# Reading the interface of a pseudoazurin minibinder

The target is pseudoazurin from Rhodobacterales.

Target sequence: MKHLSKRGFLATGMAGLAALFASGPARASGDEHVVEMLNKSPDGNERQVFHPPVLKVAPGDTVRFAATDRGHNSASNSDMMPEGAEEWTGKINEEVEITFDVPGVYGYHCVPHRSAGMVGLILVGDVTEDQLAAAEGARQRGKARQRYEAYFEEARALS

Starting binder sequence: GEEEYKLMMKLAREKVEAYKEDKASEEFNEKEDLEDFEEDFSKLAEMYKDELKNPENAKAVKEVYLKAFQ

Modelled complex:
């Protein structure tokens, strides 16, 4: 059957315990999430947004940054990442897919629109207030400052 | 190539328009905004250095970016 979901937990359709050891959790174990890169928020009130701008995922999950509107990319904020995490930088219009193995708080942005506030947060696993505060302490540019204030409030509500 | 050059010029013009809006705001800080602009340009230029290939194309894009501060 070709409809085995790669997003589900691998309790169904996958081989037994030996396959888990042989495959490793990251090969087909995590869910896939989509963050859209948009010229305008779905409610029409903001320009240059990631949607959703705050997303909680589990370790091993993958996020695809969808080029729904043209002219955007996704790049990690190097000063808003847990230790040991890999940085990423997509080209404009590139739909990068990032698998998040290291728990923690991740900031990211669209390079040409960072000061316009095109930024976001991904929470990987159960994050702590210390991790949120550390990420929130990073310097922000232009309209990103006000947007991150709202996004960190949202992130705390999810934590 | 030509598609990448056109994309970079489009993004440069968008940045200039965004800068004009920021300059009108009460919280405009010319030095900080110039530093942020130069950092963003450096990232974009590095991202496309191979695709632009022609140094005159790279220079033309940079000059549009810098126009916002002149």

All structures and binding effects described here are computed predictions, not laboratory measurements.

## Candidate 1

Problem: In the binder's first helix, K15 hydrogen-bonds to target S115. What does the mutation K15→I do to the starting design?

Solution: It is predicted to improve binding greatly, and this candidate becomes the running best. I15 rests against target P112, whose nonpolar ring probably suits a branched hydrocarbon better than a charged side chain.

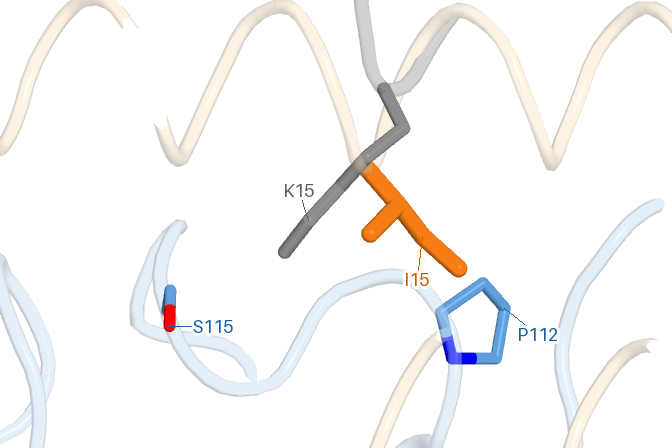
K15→I beside target P112 and S115, with the old side chain gray, the new one orange and target residues blue. Only one of the repeated predictions is pictured each time, with dashes for its possible hydrogen bonds; only those that persist from model to model count as bonds in the text.

## Candidate 2

Problem: Binder L11, in helix 1, nestles among target G71, I92 and P112. How does L11→Y fare?

Solution: Binding is predicted to be severely impaired, so leucine stays. Tyrosine has the same neighbors, though it may be too bulky or polar for this patch.

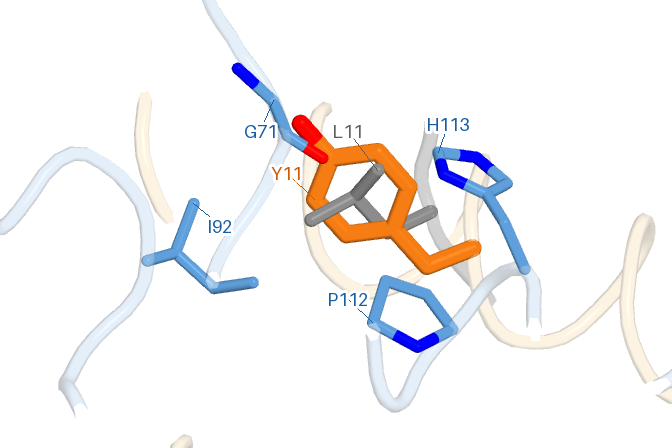
L11→Y with target G71, I92, P112 and H113.

## Candidate 3

Problem: Binder I15 lies against target P112. What follows from I15→R?

Solution: This mutation is predicted to impair binding sharply and is dropped. Arginine only grazes target P112 and S115, again suggesting that nonpolar packing serves better here than a long, charged side chain.

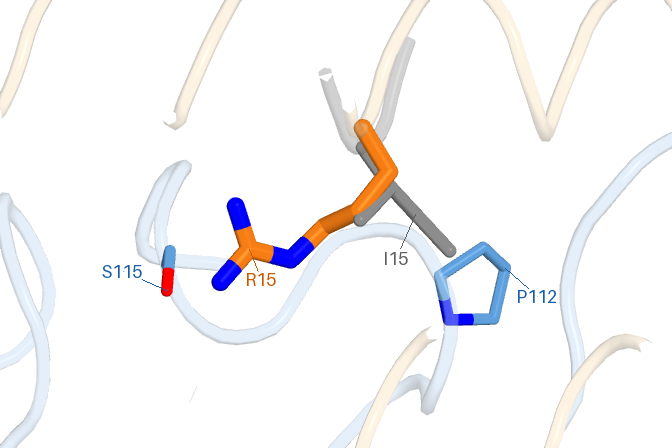
I15→R near target P112 and S115.

## Candidate 4

Problem: Binder R13, in helix 1, has no lasting contact with the target. Does R13→K matter?

Solution: Predicted binding is essentially unchanged, and the running best stands. Lysine keeps the charge and likewise stays clear of the target.

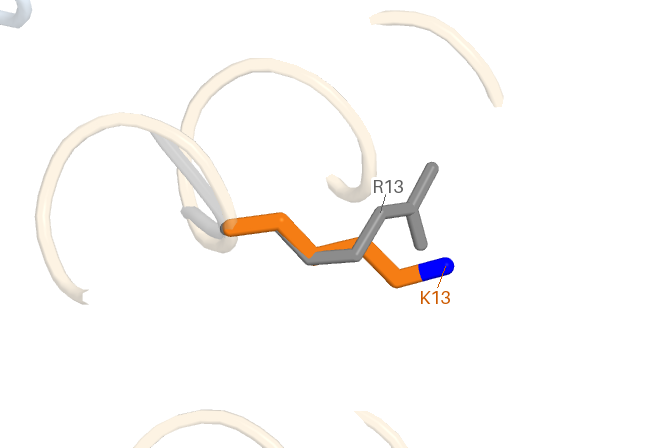
R13→K, with no target residue near enough to draw.

## Candidate 5

Problem: In helix 2, binder E39 forms a salt bridge with target R141. What is the effect of E39→Q?

Solution: Little change in binding is predicted, and E39 remains. Neutral glutamine merely brushes R141, so this bridge appears dispensable.

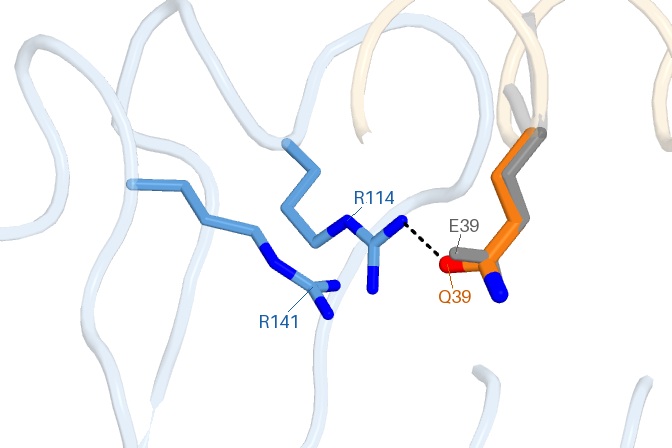
E39→Q with target R114 and R141.

## Candidate 6

Problem: Next along helix 2, binder D40 also pairs with target R141. What happens with D40→T?

Solution: The mutation is predicted to improve binding and joins the running best. T40 settles against target P112, while binder E21 gains a salt bridge to target R47. Threonine's methyl group may suit the proline ring better than a carboxylate does.

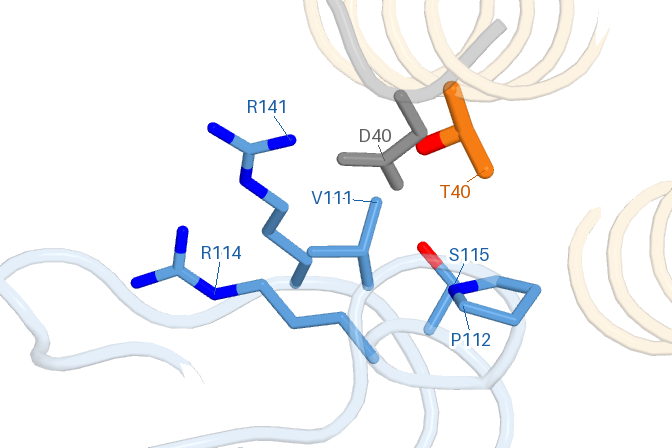
D40→T amid target V111, P112, R114, S115 and R141.

## Candidate 7

Problem: Binder L44, in helix 2, makes no consistent target contact in the running best. What does L44→T bring?

Solution: The prediction is for similar binding, so the mutation is not kept. T44 reaches target P112, but binder K43 leaves target V111 and binder D36 loses its bridge to target R139. Gains and losses may cancel.

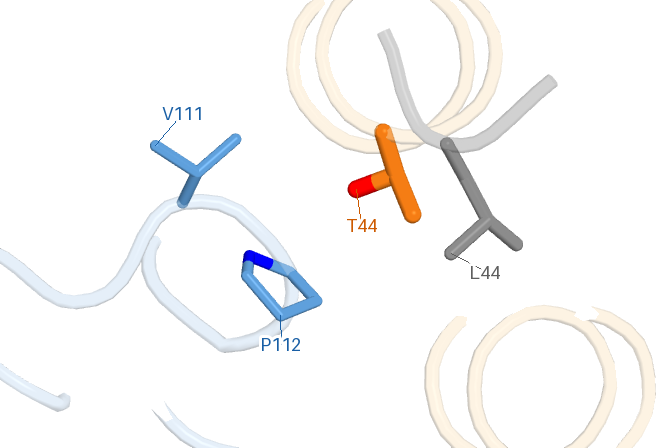
L44→T beside target V111 and P112.

## Candidate 8

Problem: Binder D36, in helix 2, forms salt bridges with target R139 and R141. How does D36→A compare?

Solution: It is predicted to impair binding heavily, and the running best holds. Alanine touches target S115 and R141 but cannot pair with a charge. Losing both bridges is the likely cost in this setting, even though binder E35 picks up those arginines.

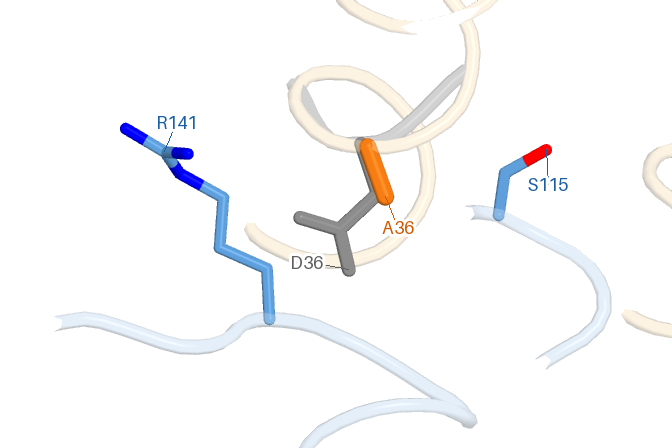
D36→A near target S115 and R141, with the old binder laid onto the new pose.

## Candidate 9

Problem: In binder helix 1, M9 has no stable target partner and E17 pairs with target R47; in helix 2, M47 touches target I92 and V111. What do M9→I, E17→D and M47→Q do together?

Solution: They are predicted to impair binding, and none is kept. I9 and the shorter D17 lack steady contacts, while polar Q47 lies against target K91 and I92. Lost charge pairing or poorer nonpolar packing could be responsible, but no mutation is isolated.

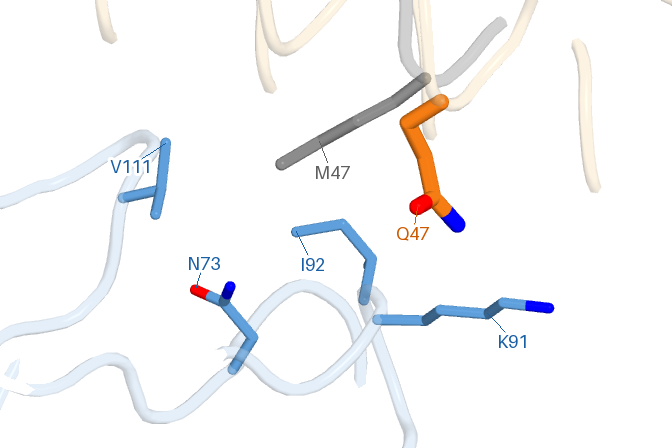
M47→Q with target N73, K91, I92 and V111.

## Candidate 10

Problem: Early in helix 1, binder L7 touches target G71. What comes of L7→Y?

Solution: Impaired binding is predicted, so L7 stays. Tyrosine reaches target R70 as well as G71, while binder E21 loses its bridge to target R47. The larger ring may disturb how the helix sits.

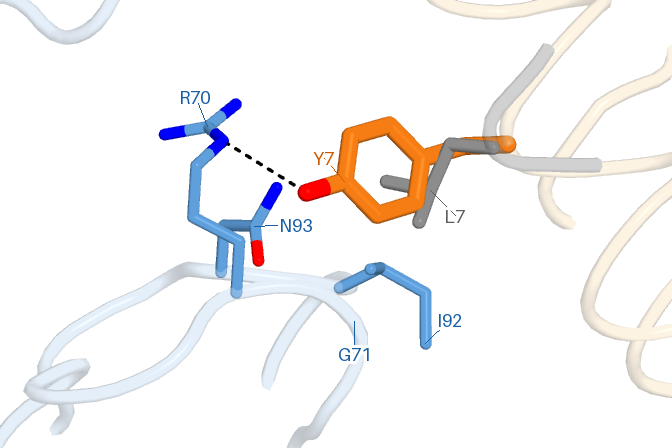
L7→Y near target R70, G71, I92 and N93.

## Candidate 11

Problem: Binder Y48, in helix 2, just skims target I92. What does Y48→F change?

Solution: Binding is expected to stay much the same, and Y48 is retained. Phenylalanine makes no persistent target contact, suggesting that the hydroxyl contributes little.

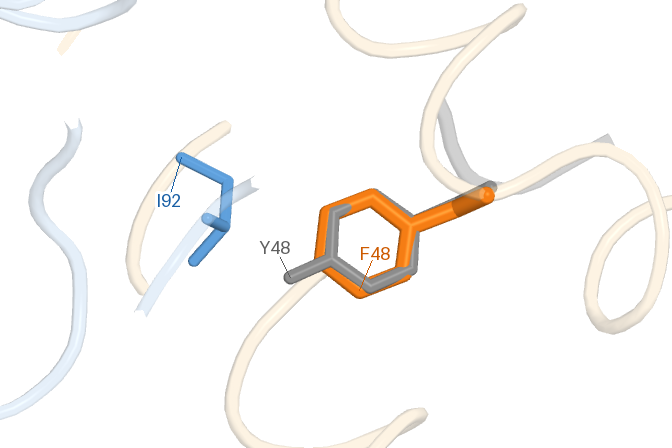
Y48→F beside target I92.

## Candidate 12

Problem: Binder L11 contacts target G71, I92 and P112, while E32 and D33 in binder helix 2 pair with target R139 and R145, respectively. How do L11→H, E32→Q and D33→T fare together?

Solution: The set is predicted to impair binding and is left behind. H11 keeps its neighbors and hydrogen-bonds to the G71 backbone, Q32 touches R139 without a salt bridge, and T33 disengages. Added polarity in a nonpolar patch and lost charge pairs are both plausible causes.

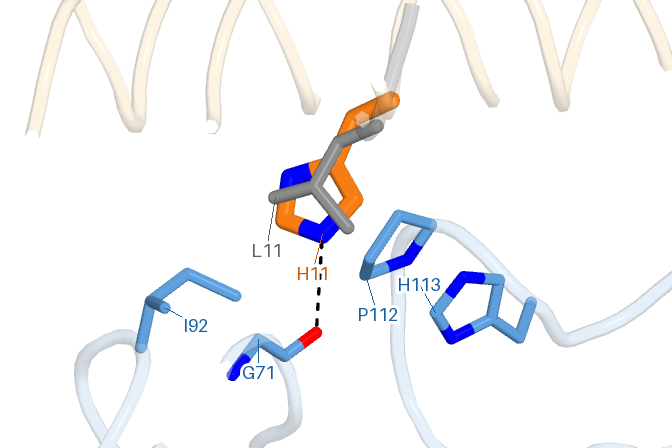
L11→H with target G71, I92, P112 and H113.

## Candidate 13

Problem: Binder E39 pairs with target R141. What does the charge reversal E39→K do?

Solution: Predicted binding hardly moves, leaving the running best in place. K39 finds no steady partner, but binder E32 and D33 now bridge to R141. Nearby acids can apparently cover for one another.

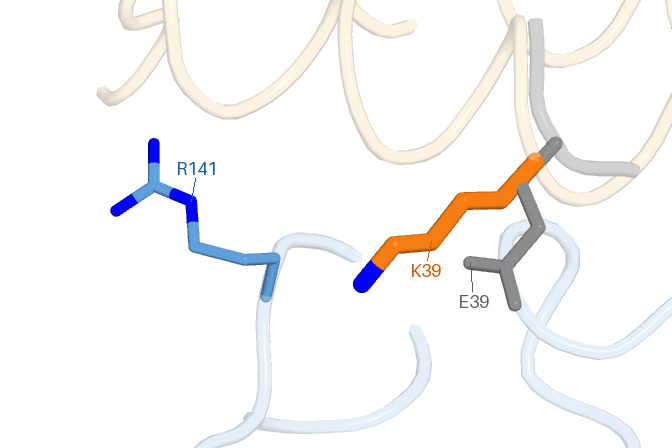
E39→K near target R141.

## Candidate 14

Problem: Binder E14, in helix 1, hydrogen-bonds to target H113. What results from E14→Q?

Solution: No appreciable change in binding is predicted, and E14 stays. Glutamine preserves the hydrogen bond and leans on H113, so the charge seems unnecessary.

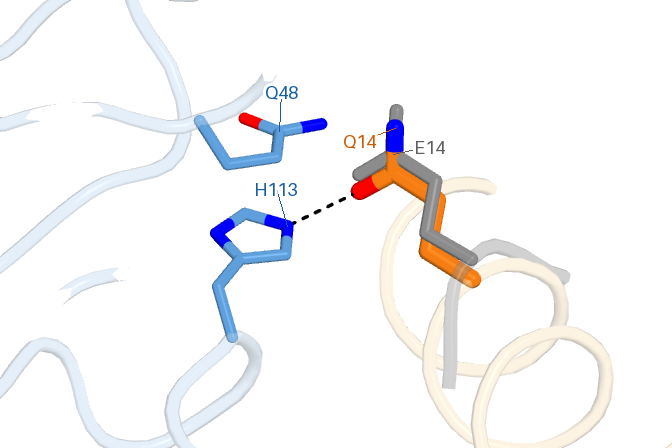
E14→Q with target Q48 and H113.

## Candidate 15

Problem: Along binder helix 2, D36 bridges to target R139 and R141, T40 touches target P112, and K43 touches target V111. What follows from D36→E, T40→W and K43→W?

Solution: Together they are predicted to impair binding greatly and are discarded. E36 bridges only to R141, both tryptophans meet V111, and W43 also reaches target I92. The binder shifts, perhaps to accommodate the large rings, though the individual effects cannot be separated.

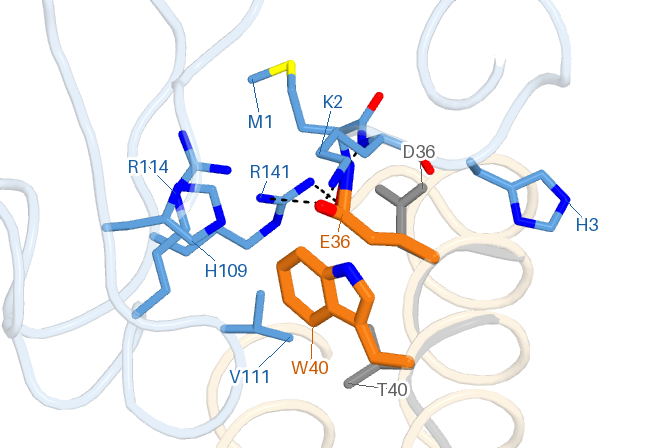
D36→E and T40→W near target residues including V111, R114 and R141, with the old binder laid onto the new pose.

## Candidate 16

Problem: Binder M47 lies across target I92 and V111. How does M47→K affect binding?

Solution: A large impairment is predicted, so methionine remains. Lysine holds no target contact, and the binder docks differently. A charged tip probably fits poorly against these hydrophobic side chains.

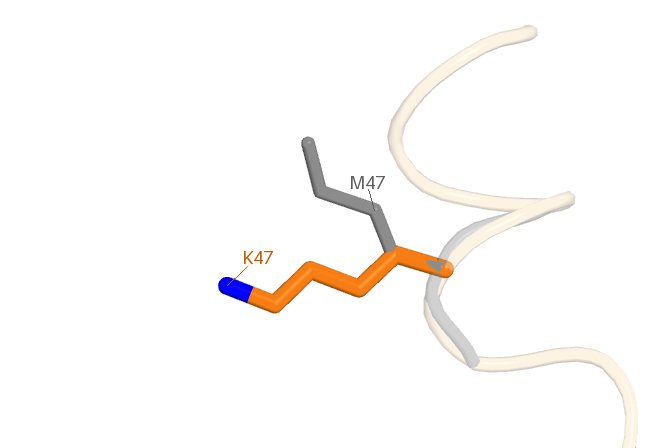
M47→K, with the old binder laid onto the new pose and no target residue near enough to draw.

## Candidate 17

Problem: Binder L11 sits among target G71, I92 and P112. What does L11→H do alone?

Solution: It is predicted to impair binding strongly, and L11 is kept. Histidine again bonds to the G71 backbone, while binder T40 loses contact with P112. As with tyrosine, a polar ring seems a poor substitute for leucine.

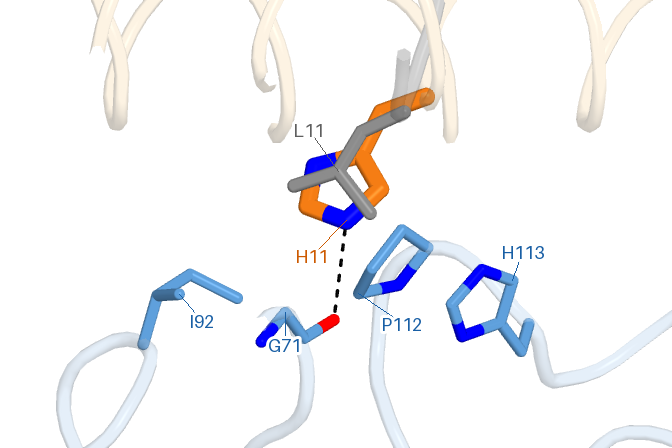
L11→H among target G71, I92, P112 and H113.

## Candidate 18

Problem: Binder D22, in helix 1, grazes target S115, G142 and K143. Binder D36 bridges to target R139 and R141, and binder L44 has no regular partner. What do D22→R, D36→A and L44→T do together?

Solution: This candidate is predicted to improve binding and becomes the running best. R22 stretches along target G142 and K143 and hydrogen-bonds to target Q146. A36 meets target S115, and T44 meets target P112.

Alone, D36→A is predicted to impair binding heavily and L44→T to change little. Arginine's longer reach may therefore supply the gain, but D22→R is never tried alone and the mutations may depend on each other.

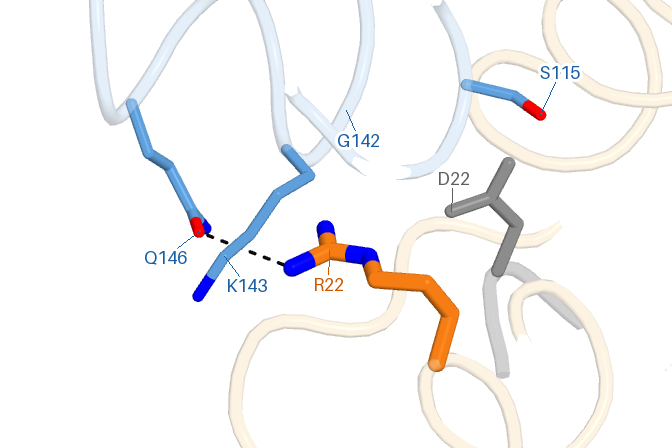
D22→R with target S115, G142, K143 and Q146.

## What the target wants

Candidate 18 is the overall best, carrying K15→I, D22→R, D36→A, D40→T and L44→T. Its interface is modelled with confidence, and its predicted binding is far better than the starting design's.

Final binder sequence: GEEEYKLMMKLAREIVEAYKERKASEEFNEKEDLEAFEETFSKTAEMYKDELKNPENAKAVKEVYLKAFQ

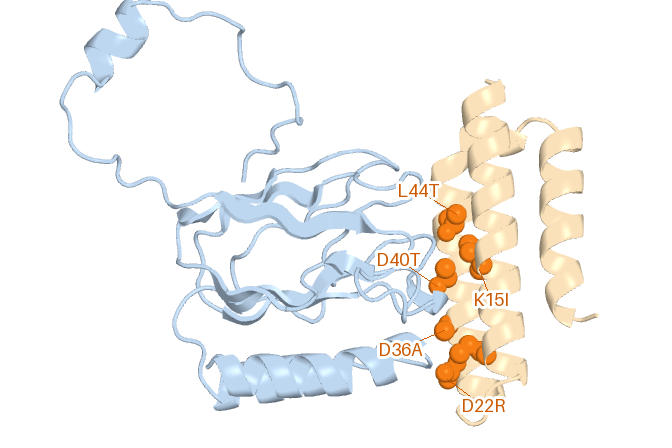
The final complex, with the target pale blue, the binder pale orange and side chains that differ from the start as orange spheres.

The predictions favor nonpolar side chains over target I92, V111 and P112, supplied by binder L11, I15 and M47, with a compact threonine at position 40. They disfavor polar rings at binder positions 7 and 11, positive charge at 15 and 47, and the combination containing tryptophans at 40 and 43.

Around that patch, binder position 14 can hydrogen-bond to target H113 with either glutamate or glutamine. Target R139, R141 and R145 pair with acids on binder helix 2, finally E32, E35 and E39, although E39 appears replaceable. Among these candidates, alanine at binder position 36 is favored only alongside R22 and T44, so those mutations are best treated as a set.